The starting design was a 119-residue nanobody (VHH) directed at a PqqD family protein from Chloroflexota, of which the sequence below may be a single domain. All structures and binding effects described here came from computation, not measurement.

Target: MITPNPPQTYFCPPHIRWAYDAACILVVNEQTRQAHMLVAEEAAIWDWLMLGYSYAQLIQFIAASSDLPTVQAENHLRQQLQTWQESGLLQKVAHHG

Starting nanobody: QVQLVESGGGLVQAGGSLRLSCTASGRTVSIGDMAWFRQAPGKEREFLATVFRFYSGSYYMDSVKGRFTISRDKGKNTVYLQMDSLKPEDTAVYYCTAGISPRRPGPYWGQGTQVTVSS

Co-folded model of the target and the binder:
Amino acid sequence: MITPNPPQTYFCPPHIRWAYDAACILVVNEQTRQAHMLVAEEAAIWDWLMLGYSYAQLIQFIAASSDLPTVQAENHLRQQLQTWQESGLLQKVAHHG
Amino acid sequence: QVQLVESGGGLVQAGGSLRLSCTASGRTVSIGDMAWFRQAPGKEREFLATVFRFYSGSYYMDSVKGRFTISRDKGKNTVYLQMDSLKPEDTAVYYCTAGISPRRPGPYWGQGTQVTVSS
Repeated sequence: MITPNPPQTYFCPPHIRWAYDAACILVVNEQTRQAHMLVAEEAAIWDWLMLGYSYAQLIQFIAASSDLPTVQAENHLRQQLQTWQESGLLQKVAHHG
Repeated sequence: QVQLVESGGGLVQAGGSLRLSCTASGRTVSIGDMAWFRQAPGKEREFLATVFRFYSGSYYMDSVKGRFTISRDKGKNTVYLQMDSLKPEDTAVYYCTAGISPRRPGPYWGQGTQVTVSS
């Protein structure tokens, strides 16, 4: 089974639905009925994450796409993932088991 | 139903060139990034290059940078991989992928096209 690299420590709950919409990604929380419009870099990172690229590959994509050093790209990715966790679009995977 | 169909593989001598293409066909759907991977016998599938939906430009792994060129026809759901200066270690089955909305997290894969580079 050749699979994409899984997301690092996050997964998307099943009540979060999303679709491409023109130049953005529309994300809907079916439990709260709230919608989130992701554009530009937010949309790109969401798309890469849902495609299953690894954390390291996301850093490389962000660095190349935004012309950033990899340290800054990683900080940006971490902040974005934390923001989505705090707004309920992602949940952390339990690490220790 | 969406199908990804790769074509353009074949047998080529080292130093030669091939151009692969991949077309998404089926019902009208929205397509995200498109990318090329390859898998050599006994190895894991390896990411090679992608064209982005939400950024301009492309990204390449170092092993193919400068030799391979990915391109996308935005008016069609088609991605190309121009492979120049081919080496025997490029021998593999080449797969295209695409993000497909609104269904299915993870990439949608084609069946692959064989590229064989003889020394």

Numbering runs sequentially along each chain, without an antibody scheme. The nanobody sat with CDR2 against the target's helices. Its F52, F54, L-shaped neither in loop nor framework contacts alone, were joined by Y55 and Y59 in covering a surface that included the target's A44, W48 and F61, while framework F47 lay against the target's Y53 and F61. In CDR1, D33 hydrogen-bonded to the target's W48, close to the like charge of its D47. In CDR3, S101 met the target's strand at A19 and Y20.

## Step 1: Y55->L

The binder's Y55, in CDR2, rested on the target's E41, A44, W48 and S65. According to the prediction, the Y55->L variant bound better than the starting design, and it became the running best. Leucine kept those partners and added the target's A40. The binder's F52 also reached S65, although its R53 stopped packing on Y20. A compact aliphatic side chain probably fitted this helical surface more comfortably than a phenol ring.

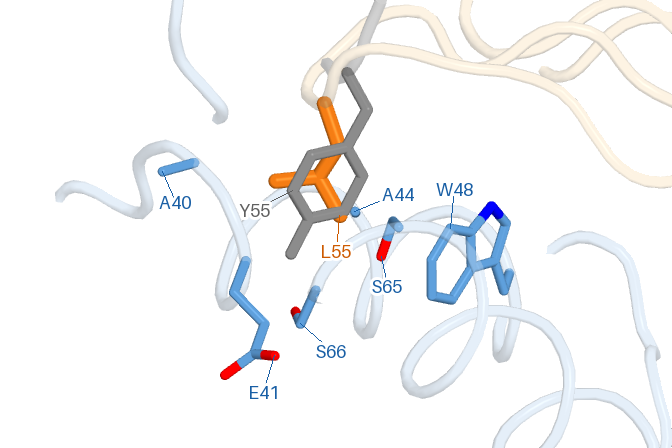
Y55->L, with the old side chain gray, the new one orange, and target residues including A40, E41, A44, W48 and S65 blue. The close-ups each come from a single predicted structure, whose polar contacts are dashed; only those that persist from model to model count as bonds in the text.

## Step 2: G99->L

G99, in the binder's CDR3, only grazed the target's Y20, D47 and L51. After G99->L, the binder showed a large loss in predicted affinity relative to the running best. The leucine did pack against the target's W18 and L51, so the contacts alone did not explain the loss. Space may have been tight, or the loop may have needed glycine's backbone freedom.

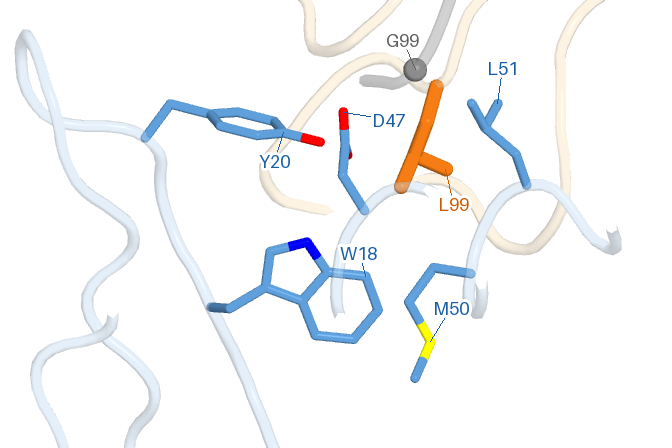
G99->L with the target's W18, Y20, D47, M50 and L51.

## Step 3: G32->Y

The binder's G32, in CDR1, made only glancing contact with the target's Y20 and D47. Modelled binding was diminished by G32->Y. The tyrosine found no stable partner and the nanobody shifted. Despite new contacts elsewhere, its F47 left the target's Y53 and F61, and its D33 lost a backbone hydrogen bond to D47. The ring apparently could not be housed in the original pose.

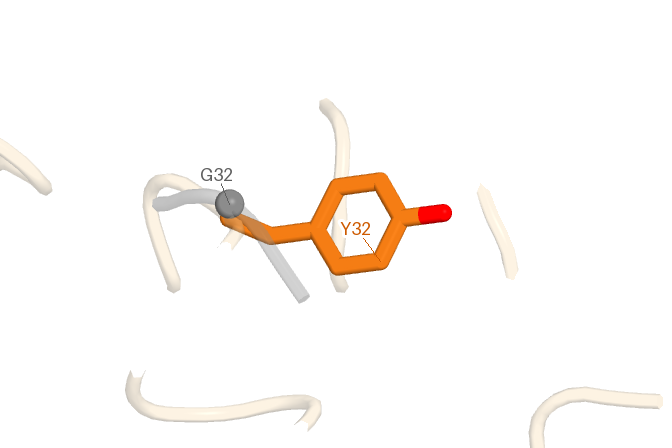
G32->Y, with the old binder laid onto the new pose and no target residue near enough to draw.

## Step 4: G99->R

This change put a long, positive side chain on the binder's G99, beside the target's Y20, D47 and L51. The variant was predicted to bind far worse than the running best. Arginine hydrogen-bonded to the backbone of the target's L51 and packed on L51 and Y53, but the pose moved, costing the binder the same F47 and D33 contacts as in step 3. As with leucine, simply having a side chain here seemed to be the difficulty.

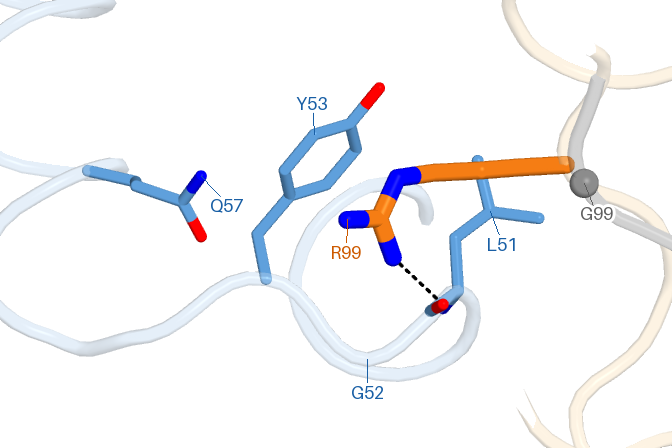
G99->R with the target's L51, G52, Y53 and Q57, the old binder laid onto the new pose.

## Step 5: Y59->E

The binder's Y59, in CDR2, lay against the target's Q60 and F61. After Y59->E, predicted affinity fell far below that of the running best. The variant could not be placed on the target with confidence, leaving no new contacts to interpret. Losing the ring beside F61 was a plausible cause.

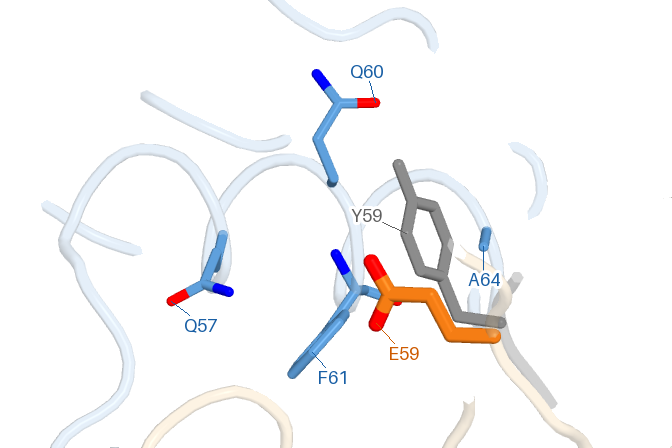
Y59->E laid onto the earlier pose, with the target's Q57, Q60, F61 and A64.

## Step 6: Y59->I

Here the same binder tyrosine, resting on the target's Q60 and F61, was exchanged for a branched hydrophobic residue. Computed binding was greatly diminished, and again no reliable pose emerged. Hydrophobic character alone was apparently insufficient, which pointed to the reach and flat face of the aromatic ring.

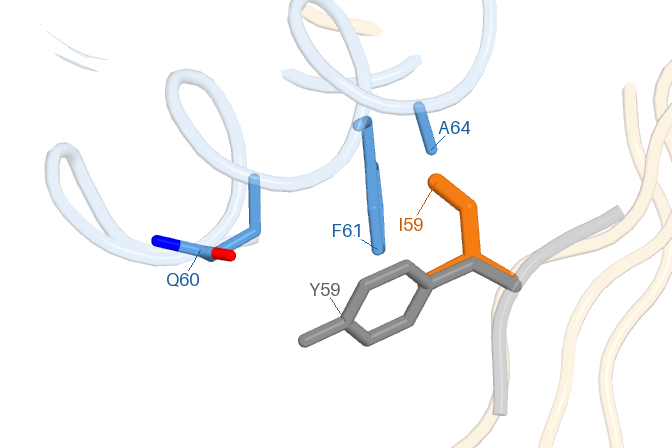
Y59->I laid onto the earlier pose, with the target's Q60, F61 and A64.

## Step 7: G99->D

A short acidic side chain replaced the binder's G99, which had brushed the target's Y20, D47 and L51. According to the prediction, this variant bound far worse than the running best. Aspartate packed on the target's L51 and brought a like charge close to its D47. Repulsion may have contributed, but leucine and arginine had fared badly too, so the loss of glycine was the likelier common cause.

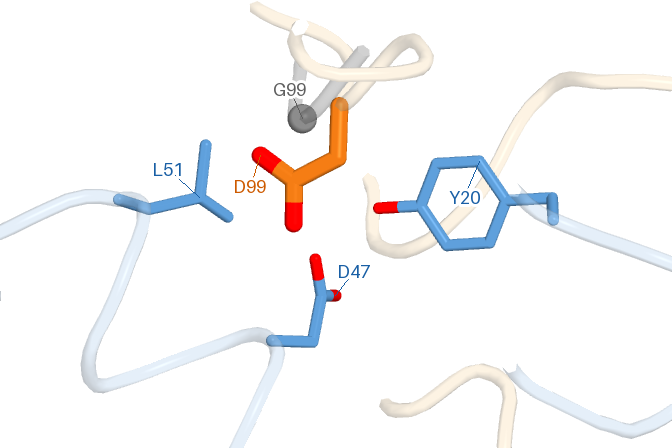
G99->D with the target's Y20, D47 and L51.

## Step 8: Y59->R

Arginine was next to replace the binder's Y59 at the target's Q60 and F61. The binder showed a large loss in expected affinity. The new side chain lay on the target's A64 and S65 instead, while the binder's F52 lost F61 and S65, and its L55 lost S65. Taken with glutamate and isoleucine, this suggested that the tyrosine ring helped seat the surrounding CDR2 residues.

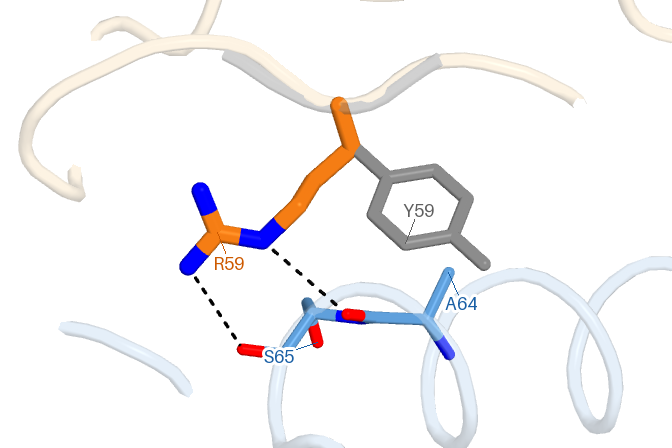
Y59->R with the target's A64 and S65, the old binder laid onto the new pose.

## Step 9: P102->D

The binder's P102, in CDR3, packed on W18 in the target's strand. Predicted binding was enhanced by P102->D, and this variant, still carrying L55, became the running best. Aspartate packed against the target's R17 and formed a salt bridge with it. It also hydrogen-bonded to the W18 backbone through both its side chain and its own backbone. Elsewhere, the binder's F37 gained the target's Y53, and its P105 gained M50 and G52. Proline lacks an amide hydrogen, so the change probably allowed backbone pairing as well as supplying a complementary charge.

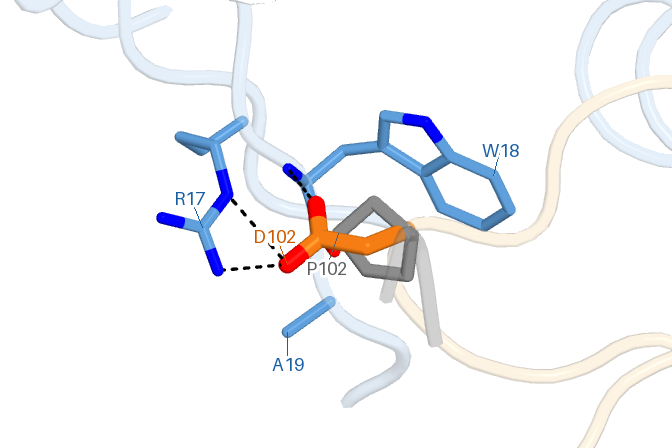
P102->D with the target's R17, W18 and A19.

## Step 10: G99->F

On the new running best, an aromatic ring was placed at the binder's G99, still barely in reach of the target's Y20, D47 and L51. The variant was predicted to bind far worse. Phenylalanine packed on the target's L51, but the pose shifted, and the binder's S30, D33 and F37 lost contacts with Y20, D47 and Y53, respectively. Aliphatic, basic, acidic and aromatic replacements had all been costly, consistent with a need for glycine's size or flexibility.

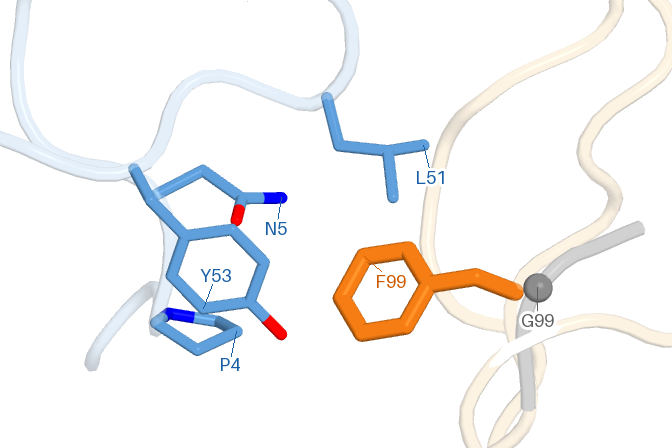
G99->F with the target's P4, N5, L51 and Y53, the old binder laid onto the new pose.

## Step 11: L55->I

The binder's L55 covered the target's A40, E41, A44, W48 and S65. After L55->I, predicted affinity was about level with the running best, so leucine stayed. Isoleucine held on to the target's A40, A44 and W48 but let go of E41 and S65. Those retained hydrophobic contacts were probably the ones that mattered, and either isomer could supply them.

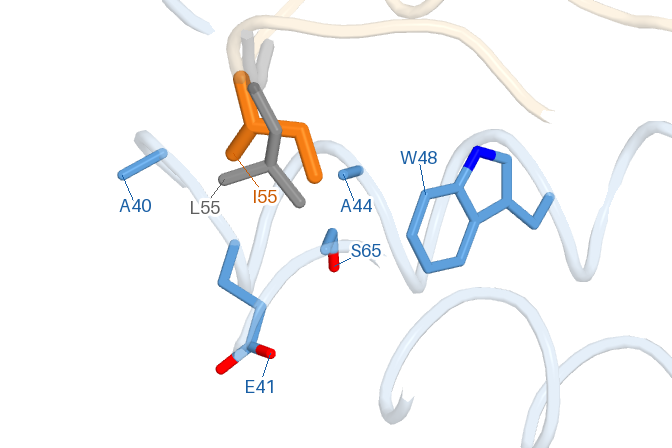
L55->I with the target's A40, E41, A44, W48 and S65.

## Step 12: G32->F

Phenylalanine replaced the binder's G32, which skimmed the target's Y20 and D47. Modelled binding was sharply diminished. The ring packed on the target's Y20, but the binder's S30 lost that residue, its D33 lost the backbone hydrogen bond to D47, and its F37 left Y53. Tyrosine had broken the same hydrogen bond, suggesting that bulk here disturbed the seating of CDR1.

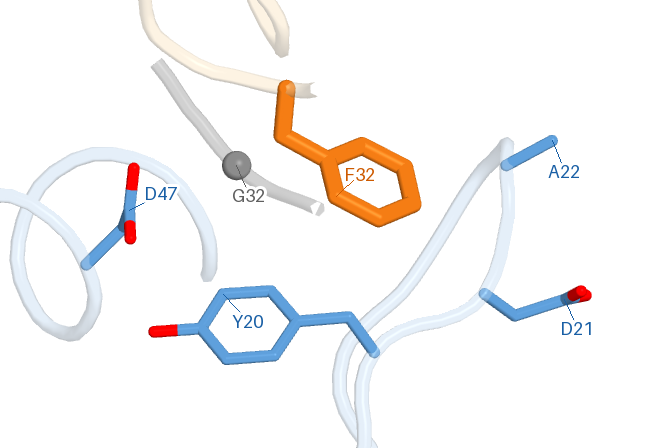
G32->F with the target's Y20, D21, A22 and D47.

## Step 13: F52->R

The binder's F52, in CDR2, packed against the target's W48, F61 and S65. According to the prediction, the F52->R variant bound worse than the running best. Arginine made only faint contact with W48 and S65, and the binder's T50 came away from the target's F61. New CDR3 contacts did not compensate. A flexible, charged side chain was probably a poor substitute for a ring among the target's aromatics.

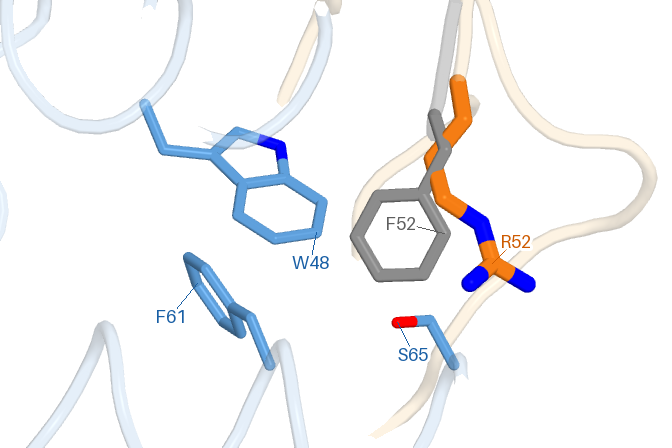
F52->R with the target's W48, F61 and S65.

## Step 14: F54->G

The binder's F54 nestled among the target's Y20, A23, C24, I25, A43, A44 and D47. After F54->G, the binder showed a loss in predicted affinity. Glycine made no lasting contact, and the neighbouring L55 lost the target's S65. Removing the ring presumably left this largely hydrophobic pocket, between strand and helix, unfilled.

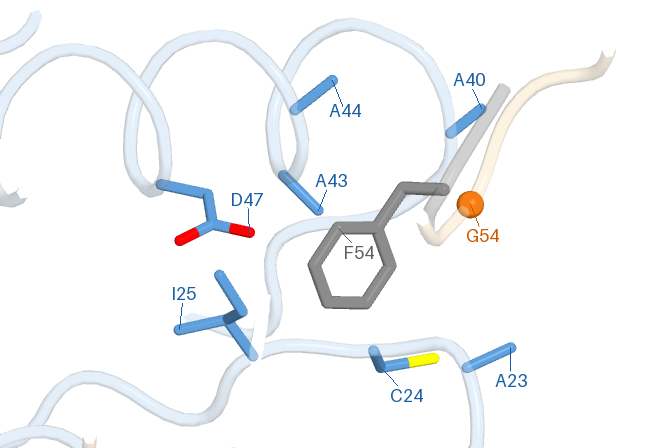
F54->G with the target's A23, C24, I25, A40, A43, A44 and D47.

## Step 15: P105->V

P105, in the binder's CDR3, lay on the target's M50 and G52. Computed binding was essentially unaffected by P105->V, and the change was not kept. Valine had no steady contact with the target, which implied that the proline's packing had contributed little.

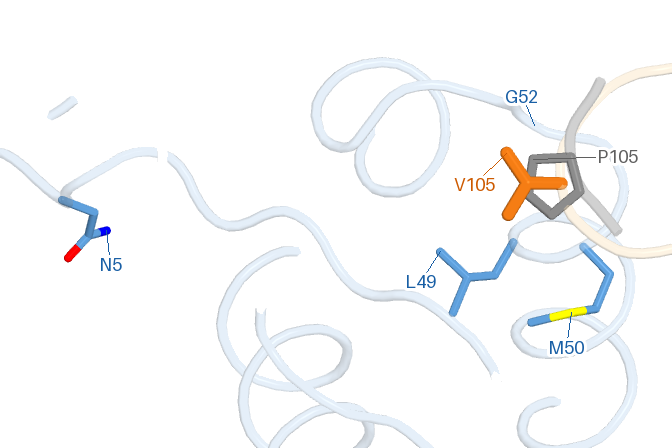
P105->V with the target's N5, L49, M50 and G52.

## Step 16: S101->Q

The binder's S101 packed on the target's A19 and hydrogen-bonded to the backbone of Y20. The S101->Q variant was predicted to bind about as well as the running best, which kept its serine. Glutamine retained A19 but lost the hydrogen bond, while the binder's R104 picked up the target's C12. The bond was either dispensable or offset by that small rearrangement.

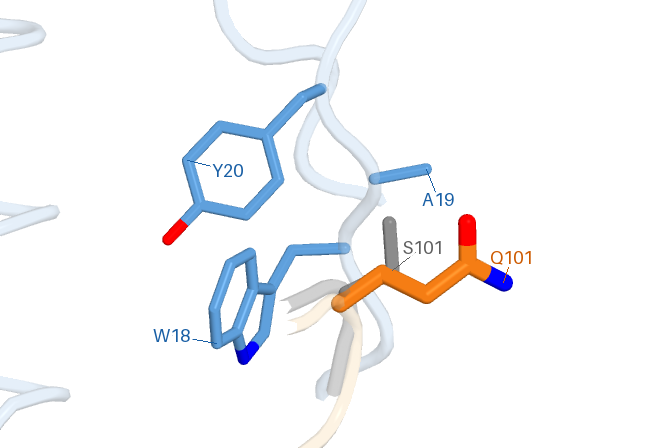
S101->Q with the target's W18, A19 and Y20.

## Step 17: R103->L

The binder's R103 only brushed the target's W18, M50 and L51. After R103->L, expected affinity was on a par with the running best, and arginine was retained. Leucine likewise only grazed W18 and M50, so the position appeared peripheral. The binder's P105 lost the target's M50 and G52, again at no evident cost.

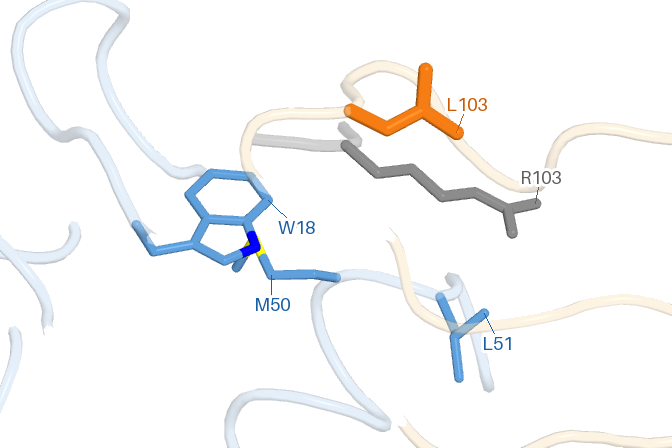
R103->L with the target's W18, M50 and L51.

## The resulting design

The best design overall was that of step 9, carrying Y55->L and P102->D. It was predicted to bind far better than the starting nanobody, with a confidently modelled interface.

Final nanobody: QVQLVESGGGLVQAGGSLRLSCTASGRTVSIGDMAWFRQAPGKEREFLATVFRFLSGSYYMDSVKGRFTISRDKGKNTVYLQMDSLKPEDTAVYYCTAGISDRRPGPYWGQGTQVTVSS

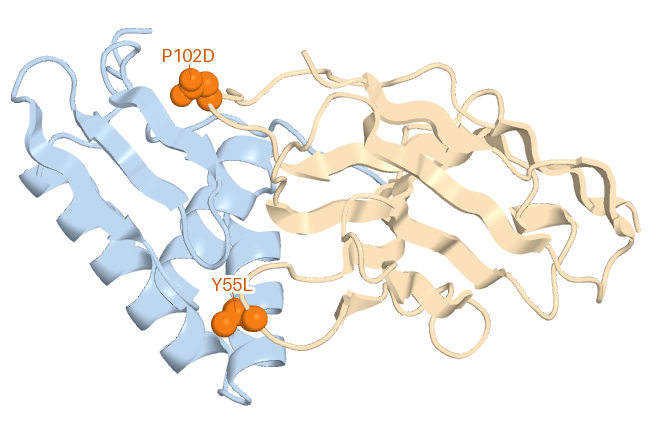
The final complex, with the target pale blue, the binder pale orange and the side chains that differ from the start as orange spheres.

## What this target wants from a binder

The predictions favored a hydrophobic CDR2 against the target's helices. On the binder, that meant F52 against the target's W48 and F61, F54 in the pocket around I25, A43 and A44, and Y59 beside Q60 and F61. At binder position 55 they preferred leucine to tyrosine, with isoleucine serving about as well over the target's A40, A44 and W48. Along the target's strand they favored aspartate at binder position 102, able to pair with R17 and the W18 backbone.

The modelled losses came from removing the rings at binder positions 52, 54 and 59, or from replacing the glycines at 32 and 99. Those glycines hardly touched the target, yet every side chain tried there lowered predicted affinity, even when it made new contacts. Binder positions 101, 103 and 105 each tolerated the substitution tried, with no predicted gain.